Designing a nanobody against the bactofilin CcmA

The target is CcmA from Fibrobacter, or possibly one domain of it, a member of the bactofilin family of filament-forming bacterial proteins. The site is a set of strands and adjoining loops, where a hydrophobic patch is flanked by charged side chains.

Target sequence: MASKNEQEFTQVGRSVQVNGDIAGKTDLRIAGKVYGNVFIDGELILEKLAIIEGDVKCGTAILAGAIKGNVECNGKLILQDNAKIIGNVKAEQLVINEGAIFQGACDMNETPAGKKEKQSTTSIK

Starting nanobody: QVQLVESGGGLVQAGGSLRLSCAASGSISSILLWGWYRQAPGKQRELVAAITLLGRLKYADSVKGRFTLSRDNAKNTVYLQMNSLKPEDTAVYYCNVYSDGEYWGQGTQVTVSS

Modelled complex:
Amino acid sequence: MASKNEQEFTQVGRSVQVNGDIAGKTDLRIAGKVYGNVFIDGELILEKLAIIEGDVKCGTAILAGAIKGNVECNGKLILQDNAKIIGNVKAEQLVINEGAIFQGACDMNETPAGKKEKQSTTSIK
Amino acid sequence: QVQLVESGGGLVQAGGSLRLSCAASGSISSILLWGWYRQAPGKQRELVAAITLLGRLKYADSVKGRFTLSRDNAKNTVYLQMNSLKPEDTAVYYCNVYSDGEYWGQGTQVTVSS
């Protein structure tokens, strides 16, 4: 019987610069610099001195570094102290700790039970 | 600033068990990752197990099912329970914390004899 092989240990080290997109079905820990998009389905950890210039899609995220671009998380997004996002955020929950900088719009999309999809149409603002 | 105190290493026969501990003090409220790396002779240091701020556990494939990482928030301590030990698990094990920077313990030797 094979063991379950889910959690991948994928890291971008501090001395690494990626010029291009990172994509995959994985968690990801970034300590270096990424100039491009990061599209994963797992948990993103962005270390304090790390930088992403591009869009981010992930399951959840814990950010201590900086992102210049839009961030979409399926679940919880945490901005640690002194983290920075310049761009729009879509997440189920957003936690902004003291000292974090967020400059952009946030959409915390929530689908309440029983409110899905009756008639299209009534738009609000 | 985080200080780490490791314990629990030693010599054990193959198939045996050890439990490593790493207690943290100092600025611990911002720990984002906490876990263990190991370095065997002639190899690079590799992640063994870690727990994230959101409680997500990560294990190297080589230890999955045999090692269990747990965290005691009241004691600010993580434990690595190592079962079914193999000679290939022989290494220096380092406690590692990422918070406002990266902090390492001094390392504790684990030796698994056949």

Residues are numbered sequentially along each chain, without an antibody numbering scheme. Every structure and binding effect here is computed, and none is measured.

At the start, the binder's CDR1 and CDR2 loops lay leucines against the target's Ile62 and its neighbours, while framework Leu47 rests on the target's Phe9. The binder's Arg56 and Lys58 pair with the target's Asp27, and its Glu102 pairs with the target's Arg29. Each mutant is built on, and compared with, the best design so far, called the baseline.

The first mutation, S99A, removes the hydroxyl from a CDR3 serine that has no lasting contact with the target. In this mutant, the binder's predicted hold is stronger, so it becomes the baseline. Ala99 makes no lasting contact either. Elsewhere, the binder's Ala50 meets the target's Phe9 and the Glu102 salt bridge disappears. Any benefit is presumably indirect, perhaps through loop shape.

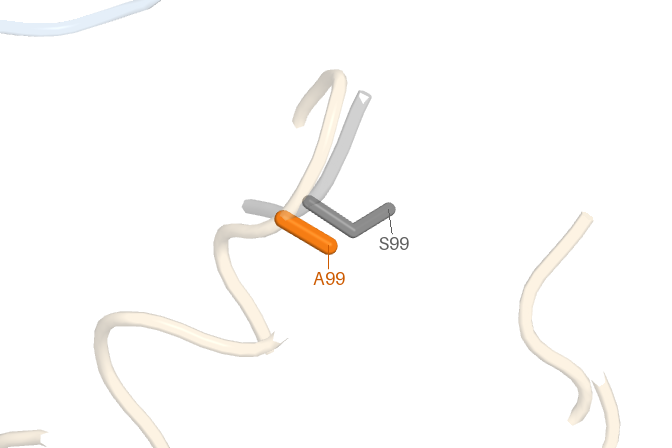
S99A, with no target residue near enough to draw; close-ups show the old side chain in gray, the new one in orange and target residues in blue. The close-ups each come from a single predicted structure, whose polar contacts are dashed; the text goes by what most predictions agree on, which may be fewer bonds.

D100E lengthens a CDR3 aspartate that just grazes the target's Lys48. Binding drops, per the model, and the mutation is set aside. Glu100 still only grazes the lysine, so the contacts do not explain the loss.

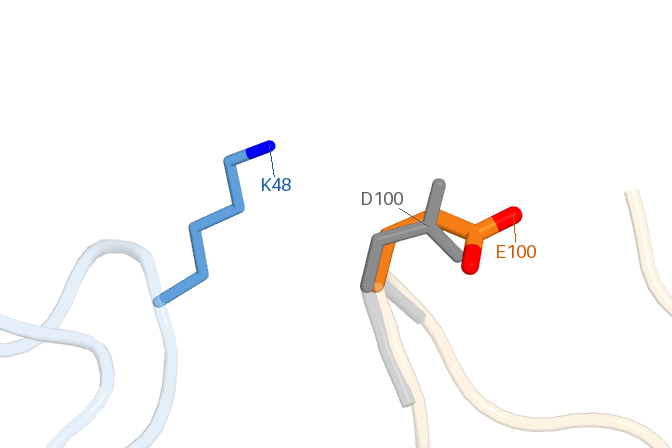
D100E beside the target's Lys48.

L32Y puts an aromatic ring in CDR1, where leucine lies against the target's Ile45, Ala64 and Gln80. Predicted binding deteriorates sharply, and the baseline stands. The model cannot place this mutant reliably, which may mean the ring lacks room in these surroundings.

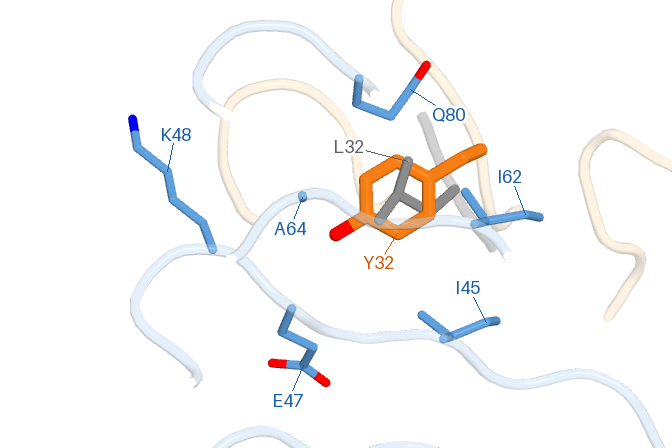
L32Y with the target's Ile45, Glu47, Lys48, Ile62, Ala64 and Gln80.

T52N replaces a CDR2 threonine that hydrogen-bonds to the target's Glu43 and touches Ile45. The modelled hold is much weaker, so threonine stays. No dependable complex emerges. Asparagine can donate hydrogen bonds too, but its longer amide may not fit where a compact hydroxyl does.

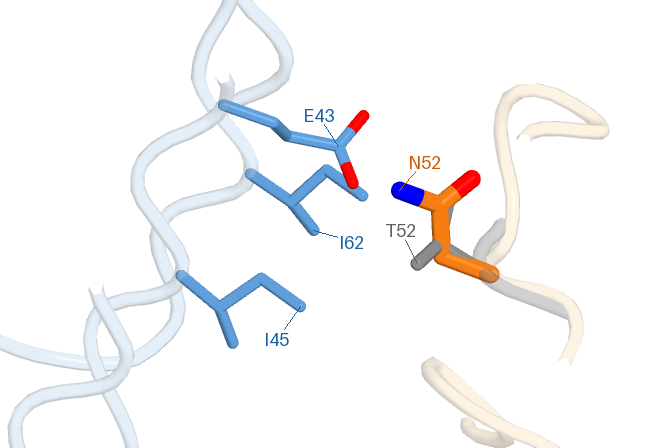
T52N laid onto the baseline pose, with the target's Glu43, Ile45 and Ile62.

L33R introduces a charge at a CDR1 leucine resting on the target's Phe9 and Arg29. Binding falls steeply in the model, and the mutant is discarded. Its position on the target is uncertain, but trading a hydrophobic contact for a positive charge beside Arg29 is a plausible cause.

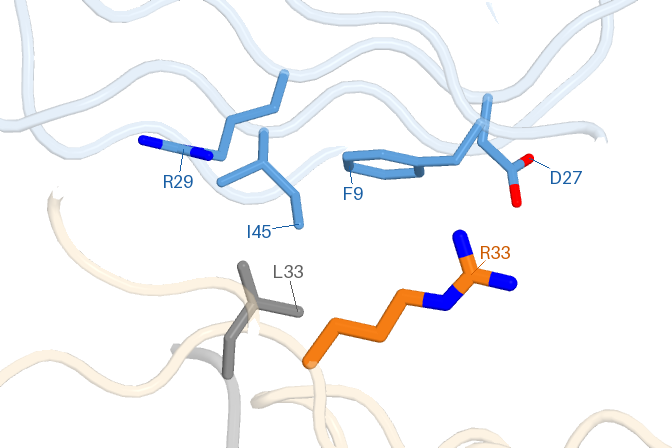
L33R with the target's Phe9, Asp27, Arg29 and Ile45.

R56D reverses the charge of a CDR2 arginine that forms a salt bridge with the target's Asp27 and lies against Glu43. Binding probably deteriorates a great deal, by the prediction, so arginine remains. The model finds no convincing arrangement. An aspartate would forfeit the bridge and face two acidic residues, likely turning attraction into repulsion.

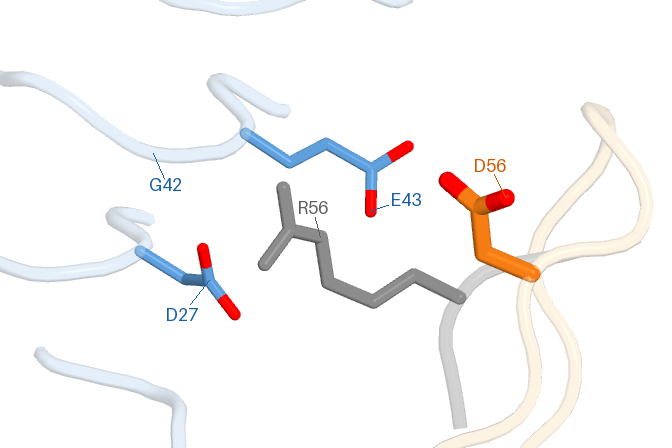
R56D with the target's Asp27, Gly42 and Glu43.

Y98L swaps leucine for a CDR3 tyrosine lying against the target's Glu47. The binder's predicted hold is much stronger, and this mutant becomes the baseline. Leu98 keeps the Glu47 contact, and the binder's Glu102 regains its salt bridge with the target's Arg29, though Thr52 leaves the target's Ile45. A smaller side chain may let CDR3 settle more comfortably.

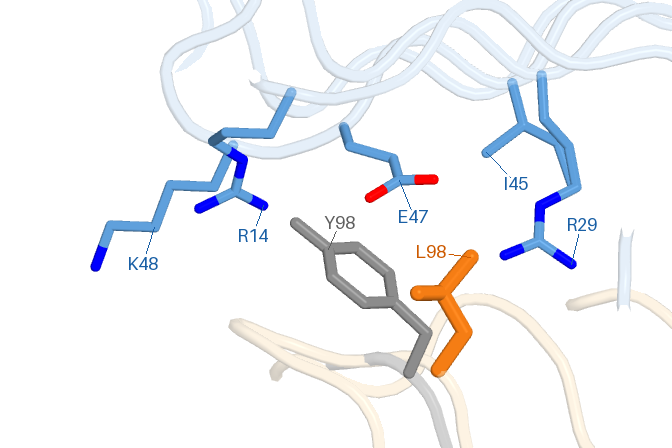
Y98L with the target's Arg14, Arg29, Ile45, Glu47 and Lys48.

E102R reverses the charge of the CDR3 glutamate paired with the target's Arg29. Modelled binding drops sharply, and glutamate is retained. Arg102 sits close to Arg29, so repulsion probably replaces the salt bridge.

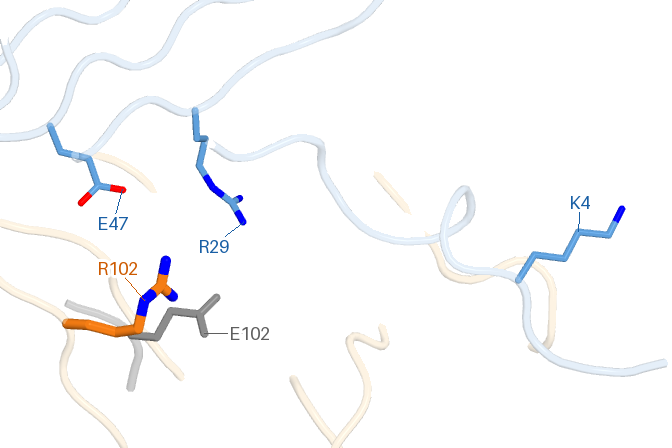
E102R with the target's Lys4, Arg29 and Glu47.

L32Y is now tested alongside Leu98, with the binder's Leu32 touching the target's Ile45, Ile62, Ala64 and Gln80. Predicted binding again deteriorates greatly, leaving the baseline unchanged. This time Tyr32 can be placed: it keeps those contacts, reaches the target's Glu47 and hydrogen-bonds to the backbone of Lys48. The binder's Lys58 gains a salt bridge while Glu102 loses one. The ring may force costly adjustments that outweigh its added contacts.

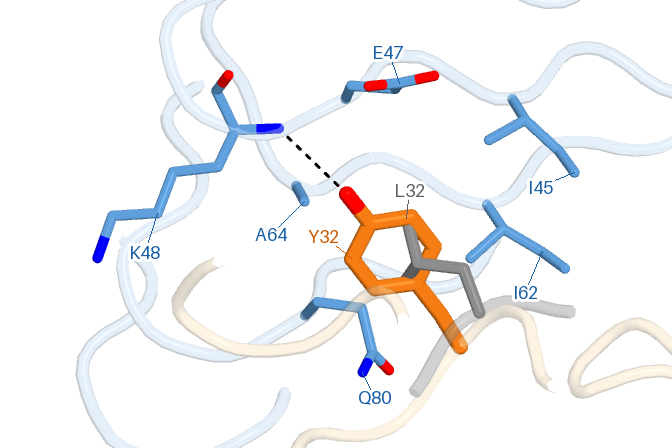
L32Y in the Leu98 background, with the target's Ile45, Glu47, Lys48, Ile62, Ala64 and Gln80.

D100Y replaces the aspartate that now brushes the target's Arg14 and Lys48. The computed hold is much weaker, so the mutation is dropped. Tyr100 lies against Lys48 and hydrogen-bonds to the target's Asp81, so the new contacts do not explain the decline. Losing a negative charge near basic residues may contribute, but glutamate also fares worse, suggesting that shape matters too.

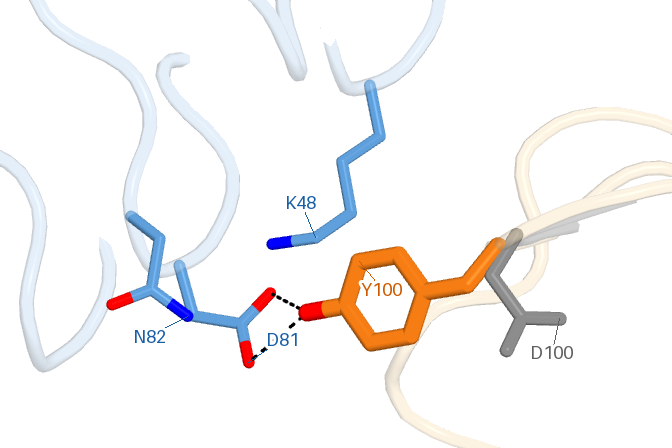
D100Y with the target's Lys48, Asp81 and Asn82.

T52W puts the largest side chain in place of the threonine hydrogen-bonded to the target's Glu43. Binding plunges, per the model, and the baseline stays. No reliable complex is found. Together with the asparagine result, this suggests a tight space suited to a small hydroxyl-bearing residue.

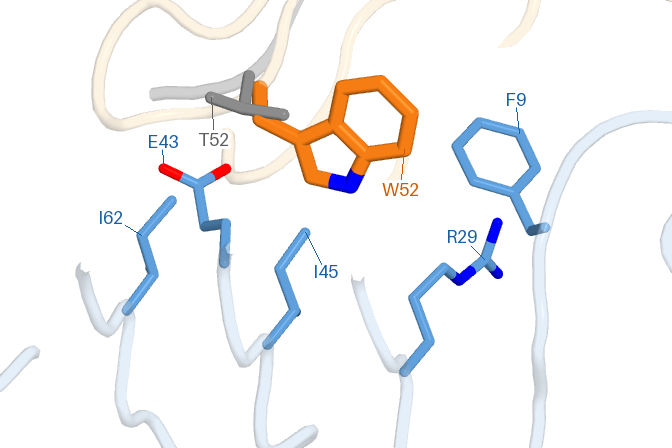
T52W laid onto the baseline pose, with the target's Phe9, Arg29, Glu43, Ile45 and Ile62.

K58A trims a CDR2 lysine lying along the target's Glu8 and Phe9. Binding is expected to deteriorate greatly, so lysine is kept. Ala58 hardly reaches Phe9, and small gains elsewhere do not compensate. Lysine probably serves twice here, covering the ring with its hydrocarbon stem and bringing positive charge to an acidic neighbourhood.

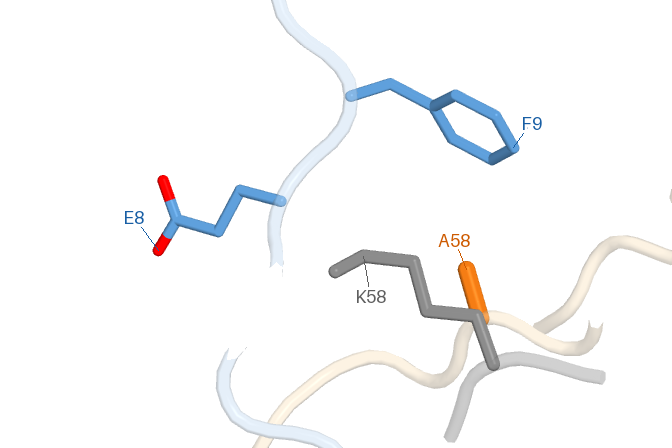
K58A with the target's Glu8 and Phe9.

I31V+L53F+E102K changes three binder residues. Ile31 skims the target's Gln80, Leu53 lies on Ile62, Ile78 and Gln80, and Glu102 pairs with Arg29. The predicted hold is much weaker, and none of the three is adopted. The mutant cannot be placed with confidence. Lys102 is a suspect given the E102R result, but the effects cannot be separated.

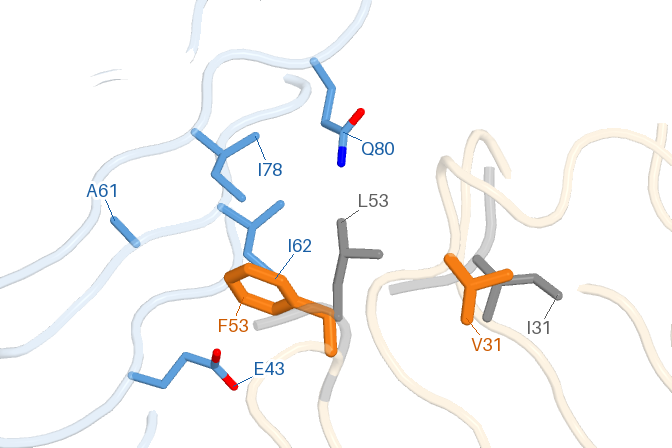
The L53F and I31V mutations with the target's Glu43, Ala61, Ile62, Ile78 and Gln80.

L32Y+T52S+L98S alters all three CDRs. Beforehand, the binder's Leu32 touches the target's Ile45, Ile62, Ala64 and Gln80, Thr52 hydrogen-bonds to Glu43, and Leu98 rests on Glu47. Binding rises, per the model, making this the baseline.

The nanobody shifts on the target. Tyr32 keeps leucine's contacts and hydrogen-bonds to the target's Glu47 and Lys48 backbone, Ser98 also bonds to Glu47, and Ser52 preserves the Glu43 bond. The binder's Leu33 moves from the target's Phe9 and Arg29 onto Ile45, its Tyr37 bonds to the target's Gln11, and its Lys58 pairs with Asp27. Since L32Y alone is unfavorable, one or both serines may make room for the ring, but the gain belongs to the combination.

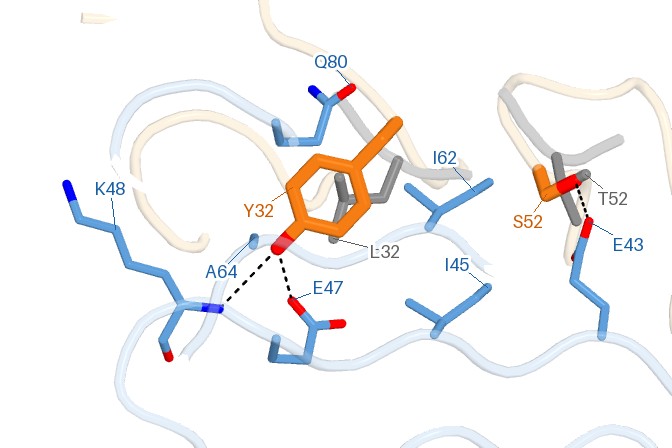
The L32Y and T52S mutations with the target's Glu43, Ile45, Glu47, Lys48, Ile62, Ala64 and Gln80.

S30L+Y32W+R56K replaces a serine grazing the target's Gln80, the tyrosine bonded to Glu47 and Lys48, and the arginine paired with Asp27. Predicted binding deteriorates severely, and the baseline stands. No trustworthy complex emerges. Tryptophan is bulkier and lacks tyrosine's hydroxyl, while lysine has less reach than arginine, but no single mutation can be blamed.

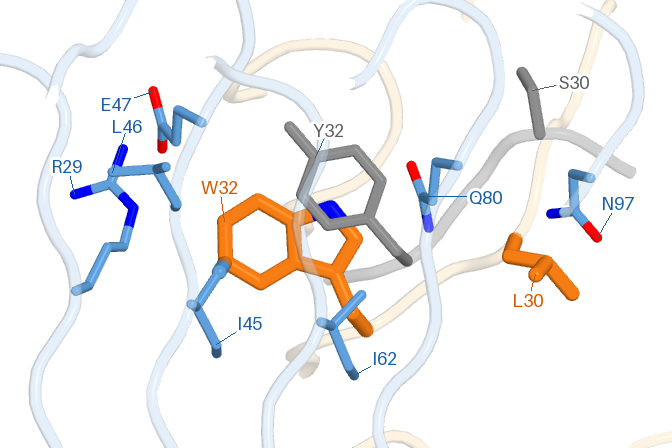
The Y32W and S30L mutations with the target's Arg29, Ile45, Leu46, Glu47, Ile62, Gln80 and Asn97.

Y32K alone replaces the tyrosine that covers the target's Ile45, Ile62 and Ala64 and bonds to Glu47 and Lys48. The modelled hold is weaker, so tyrosine stays. Lys32 touches the same patch and forms a salt bridge with Glu47, but the backbone hydrogen bonds linking binder positions 32 and 100 to the target's Lys48 vanish. The bridge apparently does not repay their loss.

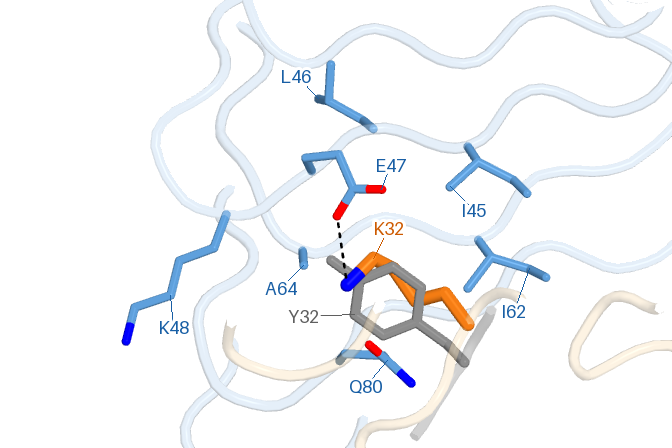
Y32K with the target's Ile45, Leu46, Glu47, Lys48, Ile62, Ala64 and Gln80.

A50V enlarges a CDR2 alanine in faint contact with the target's Phe9. Computed binding drops, and alanine is kept. Val50 sits more fully on Phe9, but the binder's Lys58 gains contacts with the target's Gln7 and Asp27 while losing a salt bridge with Glu43. The added bulk may nudge that lysine from a better position.

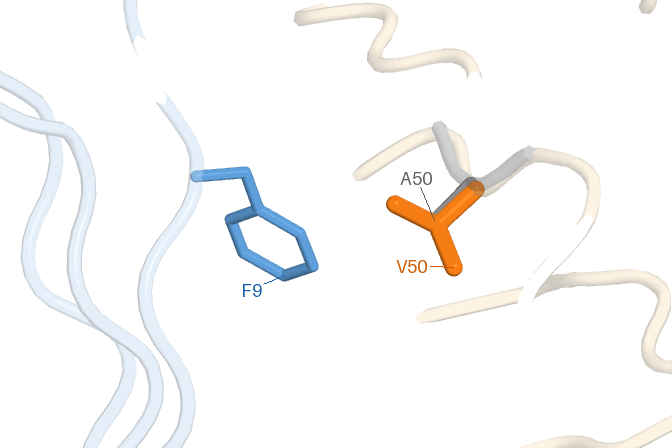
A50V beside the target's Phe9.

Y32L restores the original leucine, replacing the tyrosine bonded to the target's Glu47 and Lys48 while keeping both serines. Binding is predicted to deteriorate greatly, so the reversal is rejected. The nanobody shifts, and Leu32 makes neither hydrogen bond. The binder's Tyr37 loses the target's Gln11, and Lys58 loses both salt bridges. With these serines present, tyrosine appears to anchor the whole arrangement.

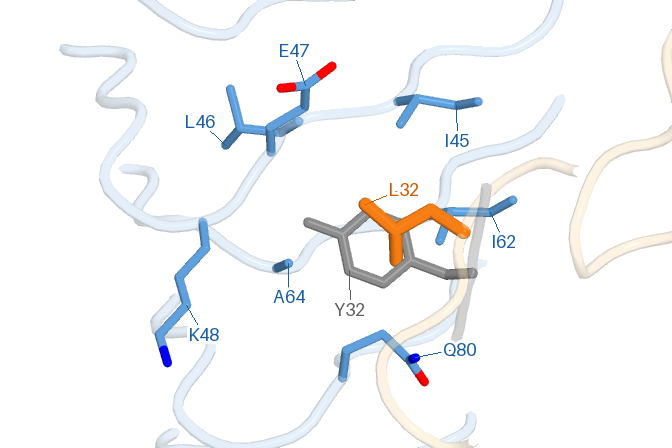
Y32L with the target's Ile45, Leu46, Glu47, Lys48, Ile62, Ala64 and Gln80.

L53I reshapes a CDR2 leucine that now only brushes the target's Ile62, Ile78 and Gln80. The predicted hold is essentially unchanged, and the baseline is retained. Ile53 sits more closely on the two isoleucines, while the binder's Tyr32 loses its bond to the target's Lys48 backbone, perhaps an even trade.

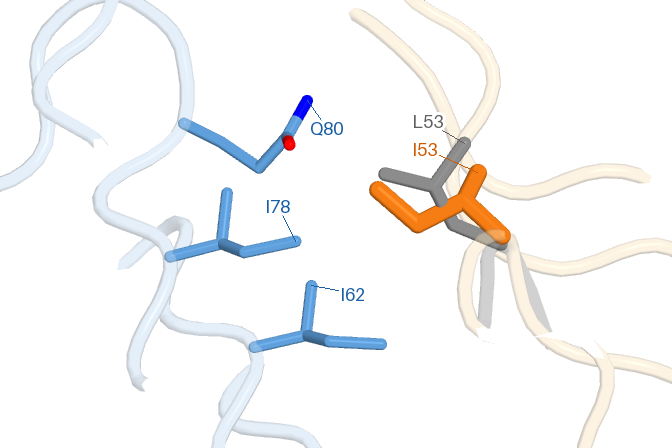
L53I with the target's Ile62, Ile78 and Gln80.

The best design overall is therefore L32Y+T52S+Y98S+S99A relative to the start. It is predicted to bind far better than the starting nanobody, with a confidently modelled interface.

Final nanobody: QVQLVESGGGLVQAGGSLRLSCAASGSISSIYLWGWYRQAPGKQRELVAAISLLGRLKYADSVKGRFTLSRDNAKNTVYLQMNSLKPEDTAVYYCNVSADGEYWGQGTQVTVSS

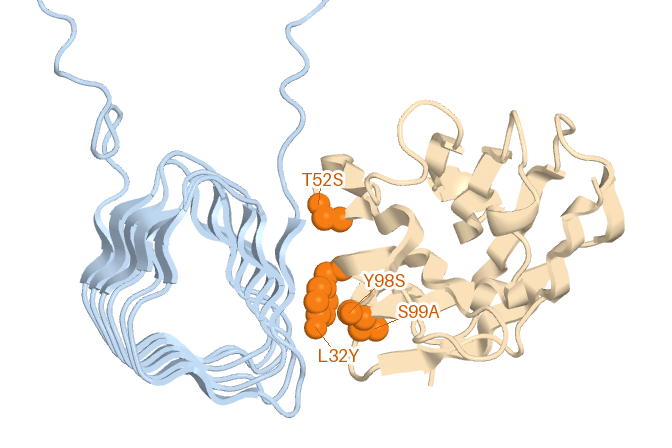
The final complex, with the target in pale blue, the binder in pale orange and side chains that differ from the start as orange spheres.

The predictions favor a binder that covers the target's hydrophobic patch and answers the polar groups around it. Tyrosine at binder position 32 does both, spanning the target's Ile45, Ile62 and Ala64 and bonding to Glu47 and Lys48, but it is favored only in the company of Ser52 and Ser98, which bond to the target's Glu43 and Glu47. Aliphatic side chains at binder positions 33, 47, 53 and 54 suit the target's isoleucines and Phe9. Around them, the model favors the binder's Arg56 and Lys58 facing the target's Asp27 and Glu43, Glu102 facing Arg29, aspartate at position 100, and alanine at 50 and 99.

The predictions disfavor like charges opposite the target's Asp27 or Arg29, larger side chains at binder positions 50, 52 and 100, and trimming Lys58. Extra contacts alone do not ensure better predicted binding, so each side chain needs to be judged together with its neighbours.